# Nanobody design against a Bacillus group-specific protein

Target, group-specific protein from Bacillus (possibly a single domain): MAVYFVSYKLFKTPNYYNALHETLQSYEAWMYHQDTTLLLYTKESSKEIYNKLKPCIDDEDSLLIFRVRNDKEGWLAPESWEWINSAFDTKL

Starting nanobody (both chains are numbered sequentially, without an antibody scheme): QVQLQESGGGLVQAGGSLRLSCAASGGISSFNALAWFRQAPGKAREFAAGIFVISGTTDYEDSVKGRFTISRDNAKNTMYLQMNSLKPEDTAVYYCAAIFKGYFIKGEWDKLVDYWGKGTQVTVSS

All structures and binding outcomes here are computed, and none has been checked by experiment.

## F52L

Against the starting design, which is the first reference, F52L is predicted to make a poorer binder. The binder's F52, in CDR2, rests against target Q25 and W30. Leucine keeps the hydrophobic character but has less surface to offer a tryptophan, which may matter in this background. The candidate has no reliable docked pose, and the swap is dropped.

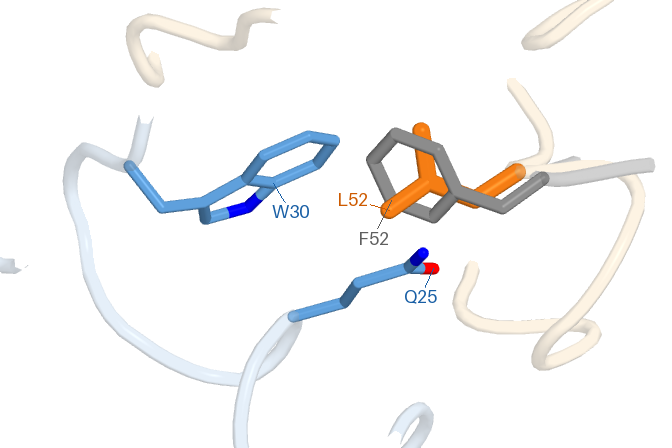
F52L beside target Q25 and W30, with the old side chain in gray, the new one in orange and target residues in blue. Each close-up shows one of several predicted models, with close polar atoms joined by dashes; a bond that most other predictions lack is treated as absent in the text.

## S55F/F104I/K106G

As a variant of the reference, S55F/F104I/K106G is a much weaker binder in the prediction. In CDR2, S55 sits against H21 and E22 on a target helix and hydrogen-bonds to Q25. In CDR3, F104 and K106 pair their backbones with target W30 and E28 and lean on those same residues.

The swaps remove a hydroxyl, replace a ring with a branched chain and add a flexible glycine. No dependable pose emerges, and the blame cannot be divided among them.

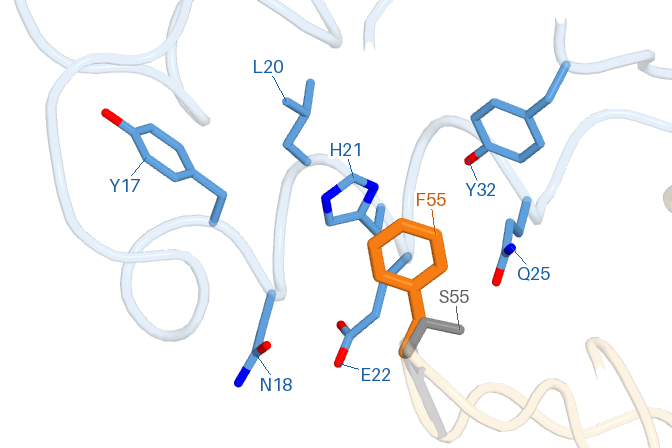
S55F, overlaid on the earlier design's pose, with target H21, E22 and Q25 among the residues drawn.

## F52M/I105L

The F52M/I105L variant's predicted grip on the target is far looser than before. The binder's I105, in CDR3, makes hydrophobic contact with target W83 and L92, while F52 covers Q25 and W30. Both replacements are also nonpolar, yet the model cannot place the candidate with confidence. Shape may therefore matter as well as hydrophobicity at one or both sites.

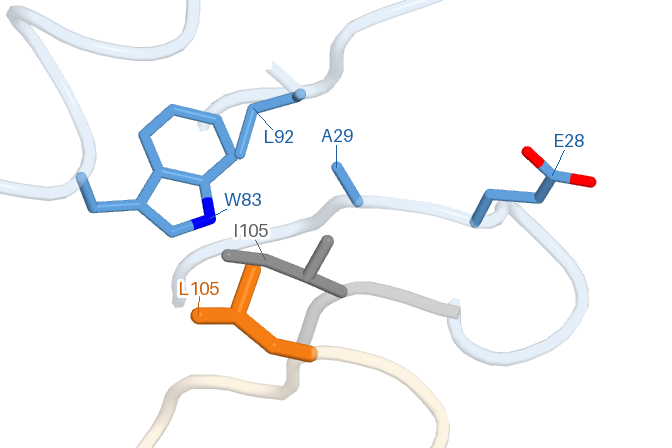
I105L with target E28, A29, W83 and L92.

## K106Y

K106Y is predicted to leave the nanobody a much poorer binder than the reference. K106 lies against target E28 and shares a backbone hydrogen bond with it. Tyrosine could in principle keep that bond, but this swap alone leaves the pose uncertain, so the side chain appears to count. A slender, positive lysine plausibly suits the acidic neighbor better than a bulky neutral ring.

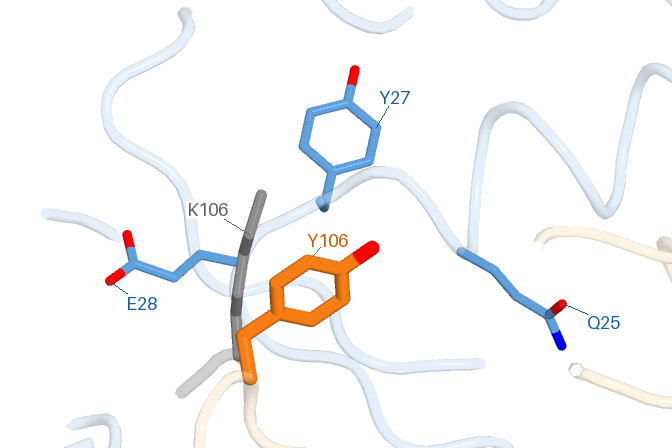
K106Y with target Q25, Y27 and E28.

## F52W/I105L

F52W/I105L is modelled as a much weaker binder than the reference. Tryptophan enlarges the ring that meets target Q25 and W30, and leucine moves the branch point of the side chain that meets W83 and L92. No convincing complex forms. I105L is shared with the F52M candidate and is a possible common cause, but neither candidate separates it from the change at binder position 52.

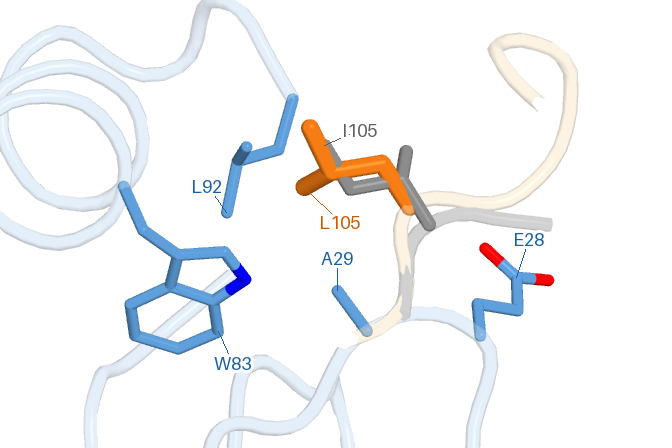
I105L among target E28, A29, W83 and L92.

## F52R/I105F/K106R

With F52R/I105F/K106R, the computed grip is far looser than the reference's. Arginine at 52 brings a charge to the spot where a ring met target W30, and phenylalanine at 105 adds bulk near target W83 and L92. K106R keeps the positive charge beside target E28. The binder's placement is unresolved, so the cost of each swap is unknown.

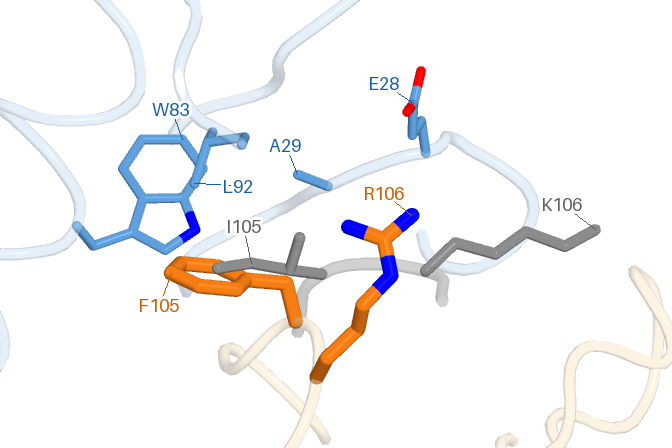
I105F and K106R with target E28, A29, W83 and L92.

## F52S/S55N/I105K

Against the reference, F52S/S55N/I105K is predicted to give a much poorer binder. Serine and lysine replace the nonpolar side chains that met target W30, W83 and L92, and asparagine lengthens the small residue that bonded to target Q25. Losing hydrophobic contact in both loops is a reasonable explanation, though there is no trustworthy pose to confirm it.

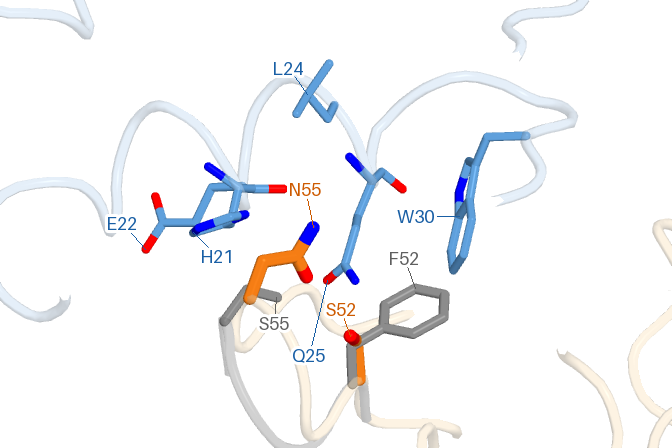
S55N and F52S, overlaid on the earlier design's pose, with target H21, E22, Q25 and W30.

## S55V/Y103M

As a variant of the reference, S55V/Y103M is predicted to be about equally effective. The binder's Y103, in CDR3, nestles against target M31, E79 and W83, and methionine reaches the same residues, suggesting that a ring is not essential there.

V55 still touches target E22 but gives up the contact with H21 and the hydrogen bond to Q25. Meanwhile, the backbone of binder F104 gains a hydrogen bond to target W83. Gains and losses may cancel, and neither swap is carried forward.

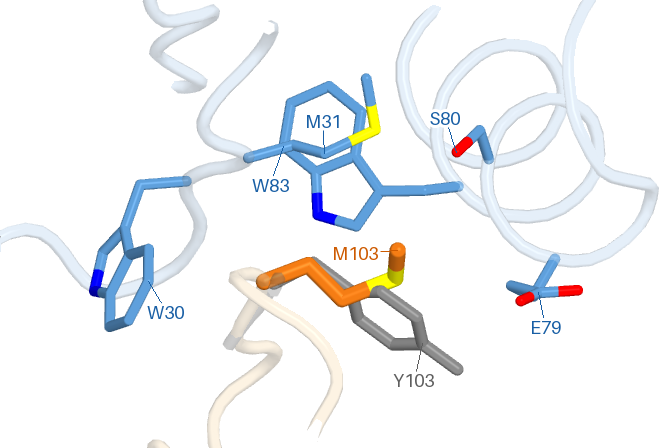
Y103M with target M31, E79, S80 and W83.

## F52A/S55R/Y103D

The F52A/S55R/Y103D variant's modelled grip is far looser than before, with no settled pose. Alanine removes most of the surface that met target Q25 and W30, and arginine puts a long chain where serine fitted against the target helix. Aspartate at 103 would bring a negative charge toward target E79 while offering little to M31 and W83. Any of these could contribute.

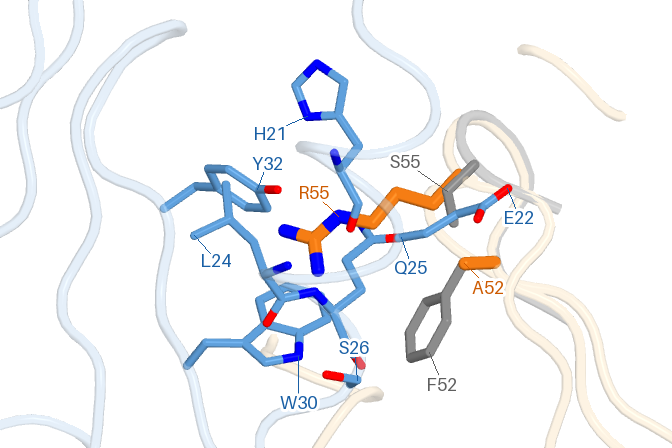
S55R and F52A, overlaid on the earlier design's pose, with target H21, E22, Q25 and W30.

## F104M

F104M is predicted to leave the nanobody a much poorer binder than the reference. F104 both pairs its backbone with target W30 and lays its ring against that residue. With methionine as the only change, the model finds no reliable binding position. The likely inference is that a flat, rigid ring supports this stretch of strand pairing in a way a flexible chain does not.

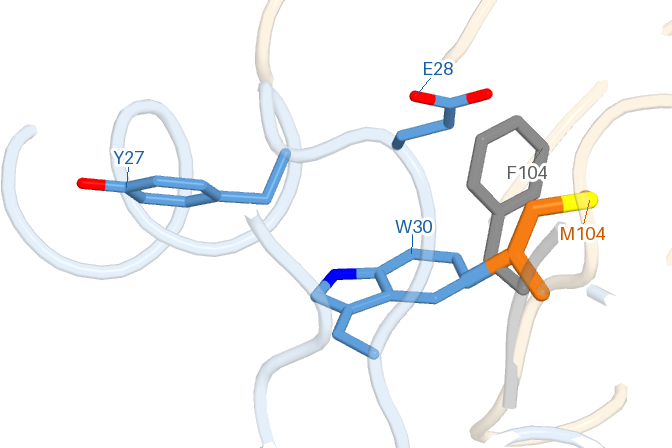
F104M with target Y27, E28 and W30.

## G102N

As a variant of the reference, G102N is a stronger predicted binder. The binder's G102, in CDR3, makes a backbone-to-backbone hydrogen bond with Y32 on the target strand. Asparagine keeps it, and its side-chain amide also bonds to the Y32 backbone. That added bond probably explains the gain, perhaps helped by a less flexible loop. This candidate becomes the reference.

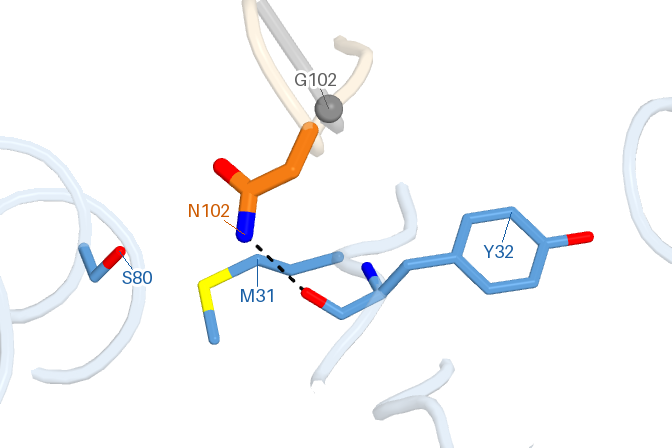
G102N with target M31, Y32 and S80.

## F100T

The F100T variant's predicted grip is about as tight as before. Binder position 100 is in CDR3, but neither phenylalanine nor threonine keeps up any contact with the target, which fits the lack of effect. The reference retains F100.

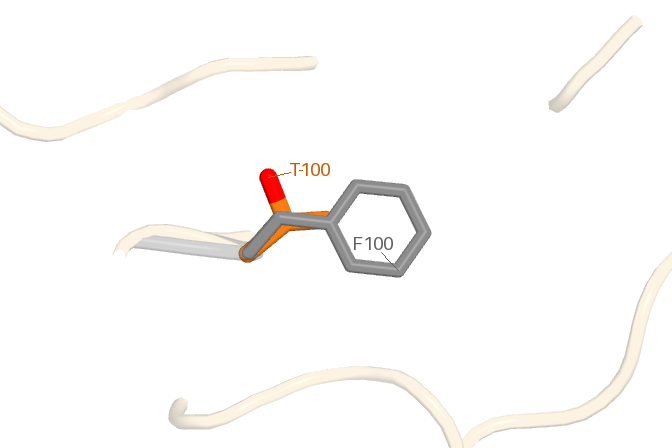
F100T, with no target residue near enough to be drawn.

## I54T/I105L/K106H

Against the reference, I54T/I105L/K106H is predicted to make a much poorer binder. I54, in CDR2, touches target H21, and threonine makes it smaller and more polar. The other swaps reshape the contact with target W83 and L92 and put a mostly neutral ring beside E28. The candidate does not dock convincingly. This echoes the earlier I105L and K106Y candidates without singling out a cause.

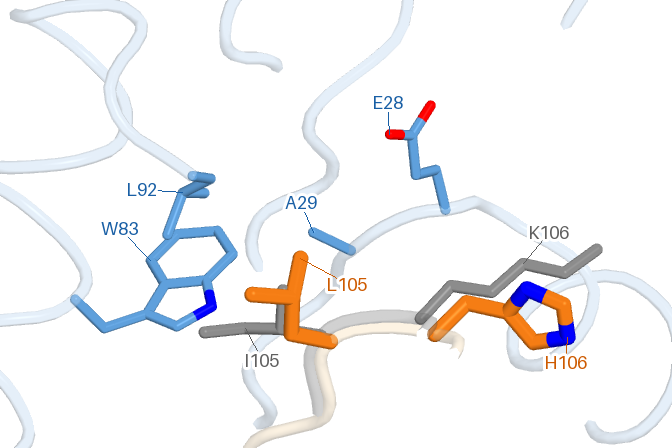
I105L and K106H with target E28, A29, W83 and L92.

## Y103R/F104L

Y103R/F104L is computed to be a much weaker binder than the reference, and its pose is undetermined. Arginine at 103 might complement target E79, but it would also carry a charge toward nonpolar M31 and W83. Leucine at 104 removes the ring from target W30. The F104M result makes that loss a likely contributor, though the pair is not separated.

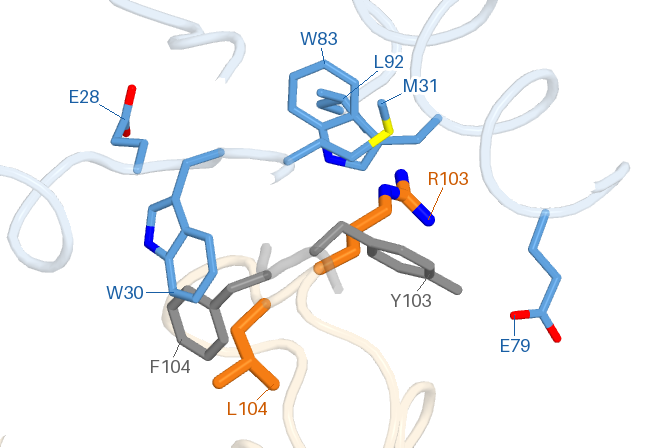
F104L and Y103R, overlaid on the earlier design's pose, with target W30, M31, E79 and W83.

## N102E/I105F

With N102E/I105F, the predicted grip is looser than the reference's. E102 keeps the backbone pairing with target Y32 and rests against it, but the side-chain bond made by asparagine is gone. F105 retains target W83 and L92 and spreads onto A29, S86 and A87.

Wider contact does not yield a better candidate here. The lost bond, the added negative charge or the larger ring could each be responsible, and both swaps are dropped.

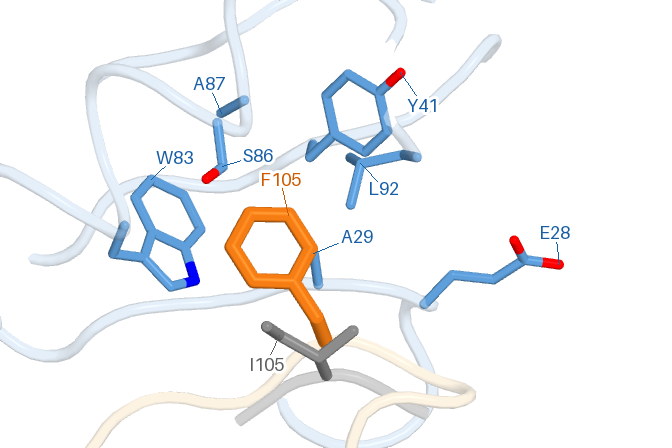
I105F with target A29, W83, S86, A87 and L92.

## F52N/N102G/F104L

F52N/N102G/F104L is predicted to leave the nanobody a much poorer binder than the reference. It removes both phenylalanine rings that meet target W30, along with the asparagine side chain that bonds to the Y32 backbone. No credible pose remains. Glycine at 102 supports a pose in the starting design, so the swaps around W30 are the likelier source of that uncertainty.

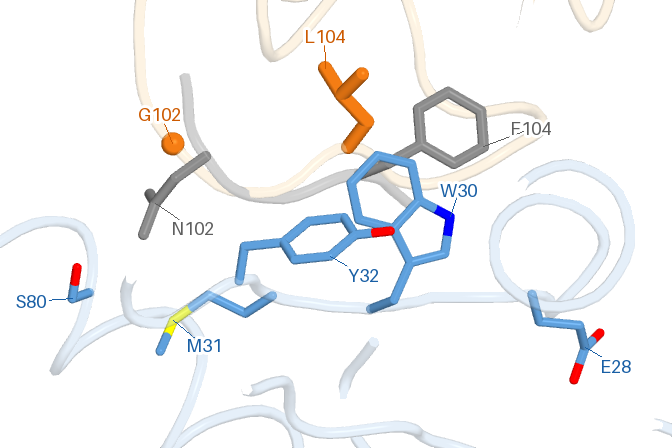
F104L and N102G, overlaid on the earlier design's pose, with target W30, M31, Y32 and S80.

## F52L/T57N

As a variant of the reference, F52L/T57N is a much stronger predicted binder. L52 covers target Q25 and W30, as phenylalanine did. In CDR2, T57 only grazed target E22 and Q25, whereas N57 settles against E22 and hydrogen-bonds to its backbone. Binder S55 also gains packing against target Q25 and a bond to it from its own backbone.

CDR2 appears to sit more snugly on the helix. F52L alone was unfavorable in the starting design, so its effect may depend on N57, N102 or both. T57N is not tested alone, so the credit belongs to the pair, and this candidate becomes the reference.

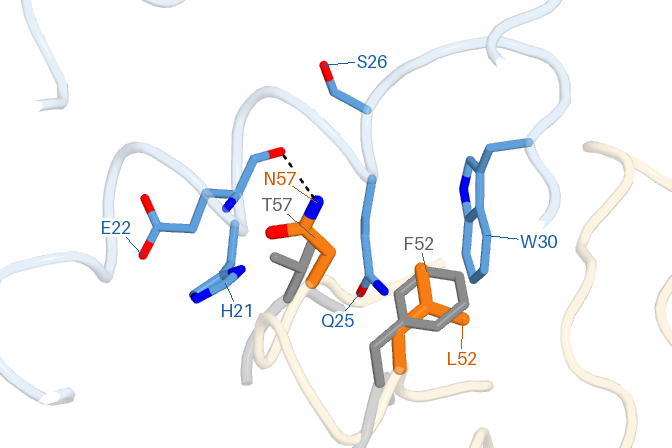
F52L and T57N with target H21, E22, Q25, S26 and W30.

## V53W/Y103F/I105V

The V53W/Y103F/I105V variant's modelled grip is tighter than before. F103 keeps tyrosine's contacts with target M31, E79 and W83 despite lacking the hydroxyl. V105 stays on target L92 and trades W83 for A29, and its branching close to the backbone suits a strand, as isoleucine's does. Position 53, in CDR2, has no lasting target contact with either side chain.

The contacts do not clearly explain the gain. All three swaps are carried into the new reference.

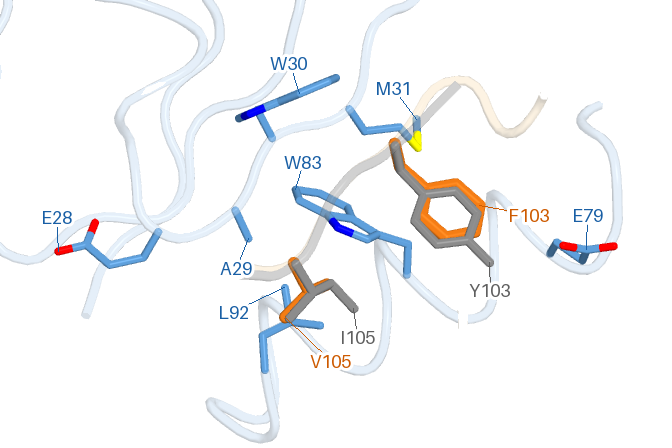
Y103F and I105V with target A29, M31, E79, W83 and L92.

## L52R/N57T/F103Y

Against the reference, L52R/N57T/F103Y is predicted to give a much poorer binder. R52 bonds to the backbone of target Y27 but leaves Q25 and W30, and T57 loses the hold on E22. Binder S55 loses target H21 and its bonds to Q25, touching S26 instead, while binder I54 picks up target E22 and Q25.

Y103 keeps its packing and adds a hydrogen bond to target E79. The rearranged CDR2 contacts probably outweigh this, and the reference stands.

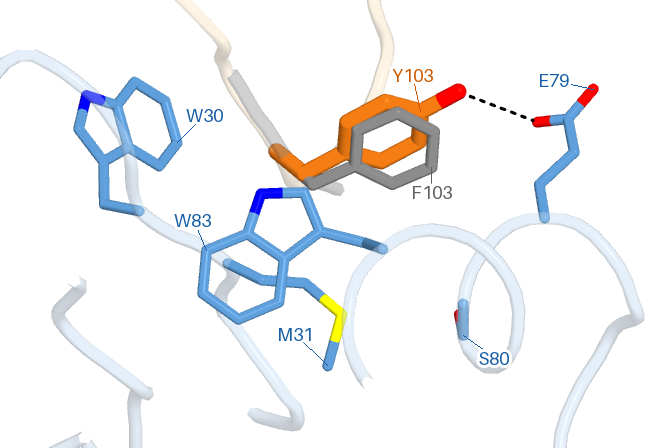
F103Y with target M31, E79, S80 and W83.

## Best design

The best design is F52L/V53W/T57N/G102N/Y103F/I105V. It is predicted to bind far better than the starting nanobody, with a confidently modelled interface.

Sequence: QVQLQESGGGLVQAGGSLRLSCAASGGISSFNALAWFRQAPGKAREFAAGILWISGNTDYEDSVKGRFTISRDNAKNTMYLQMNSLKPEDTAVYYCAAIFKNFFVKGEWDKLVDYWGKGTQVTVSS

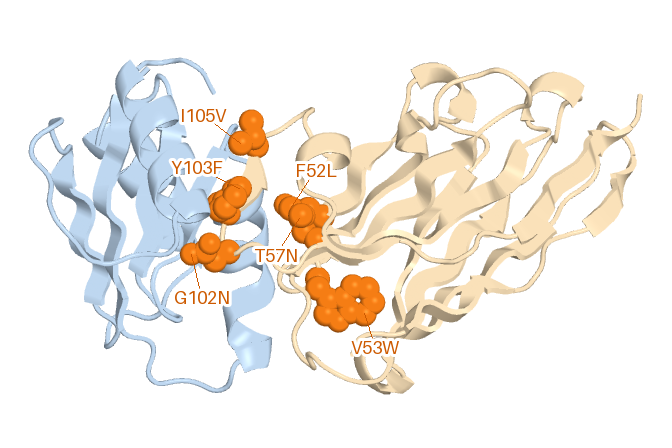
The whole final complex, with the target in pale blue, the binder in pale orange and side chains that differ from the start as orange spheres.

## What the target wants

The predictions favor a CDR3 that pairs backbone to backbone with the target's strand and the adjoining loop: binder 102 with Y32, 104 with W30 and 106 with E28. Asparagine suits 102, where it also bonds to the Y32 backbone and, in the best design, to target S80. Phenylalanine at 104 and lysine at 106 are worth keeping, since a single swap at either sharply weakens predicted binding.

Binder 103 favors a sizable, mostly nonpolar side chain against target M31, E79 and W83, with phenylalanine, tyrosine and methionine all making those contacts. At 105, compact valine or isoleucine suits target L92.

In CDR2, the models favor a hydrophobic residue at 52 against target Q25 and W30, with leucine succeeding in the company of N57 and N102. I54 touches target H21, a small S55 bonds to Q25, and N57 bonds to the E22 backbone.

The predictions argue against giving up the ring at 104, polar or charged residues at 52, charges at 103, bulk at 55 and leucine at 105, although most of that evidence comes from combined swaps. Binder D114 lies near target E79, a possible repulsion that remains untested. Extra contacts alone are a poor guide: the favored designs add hydrogen bonds to the target backbone while keeping W30 covered.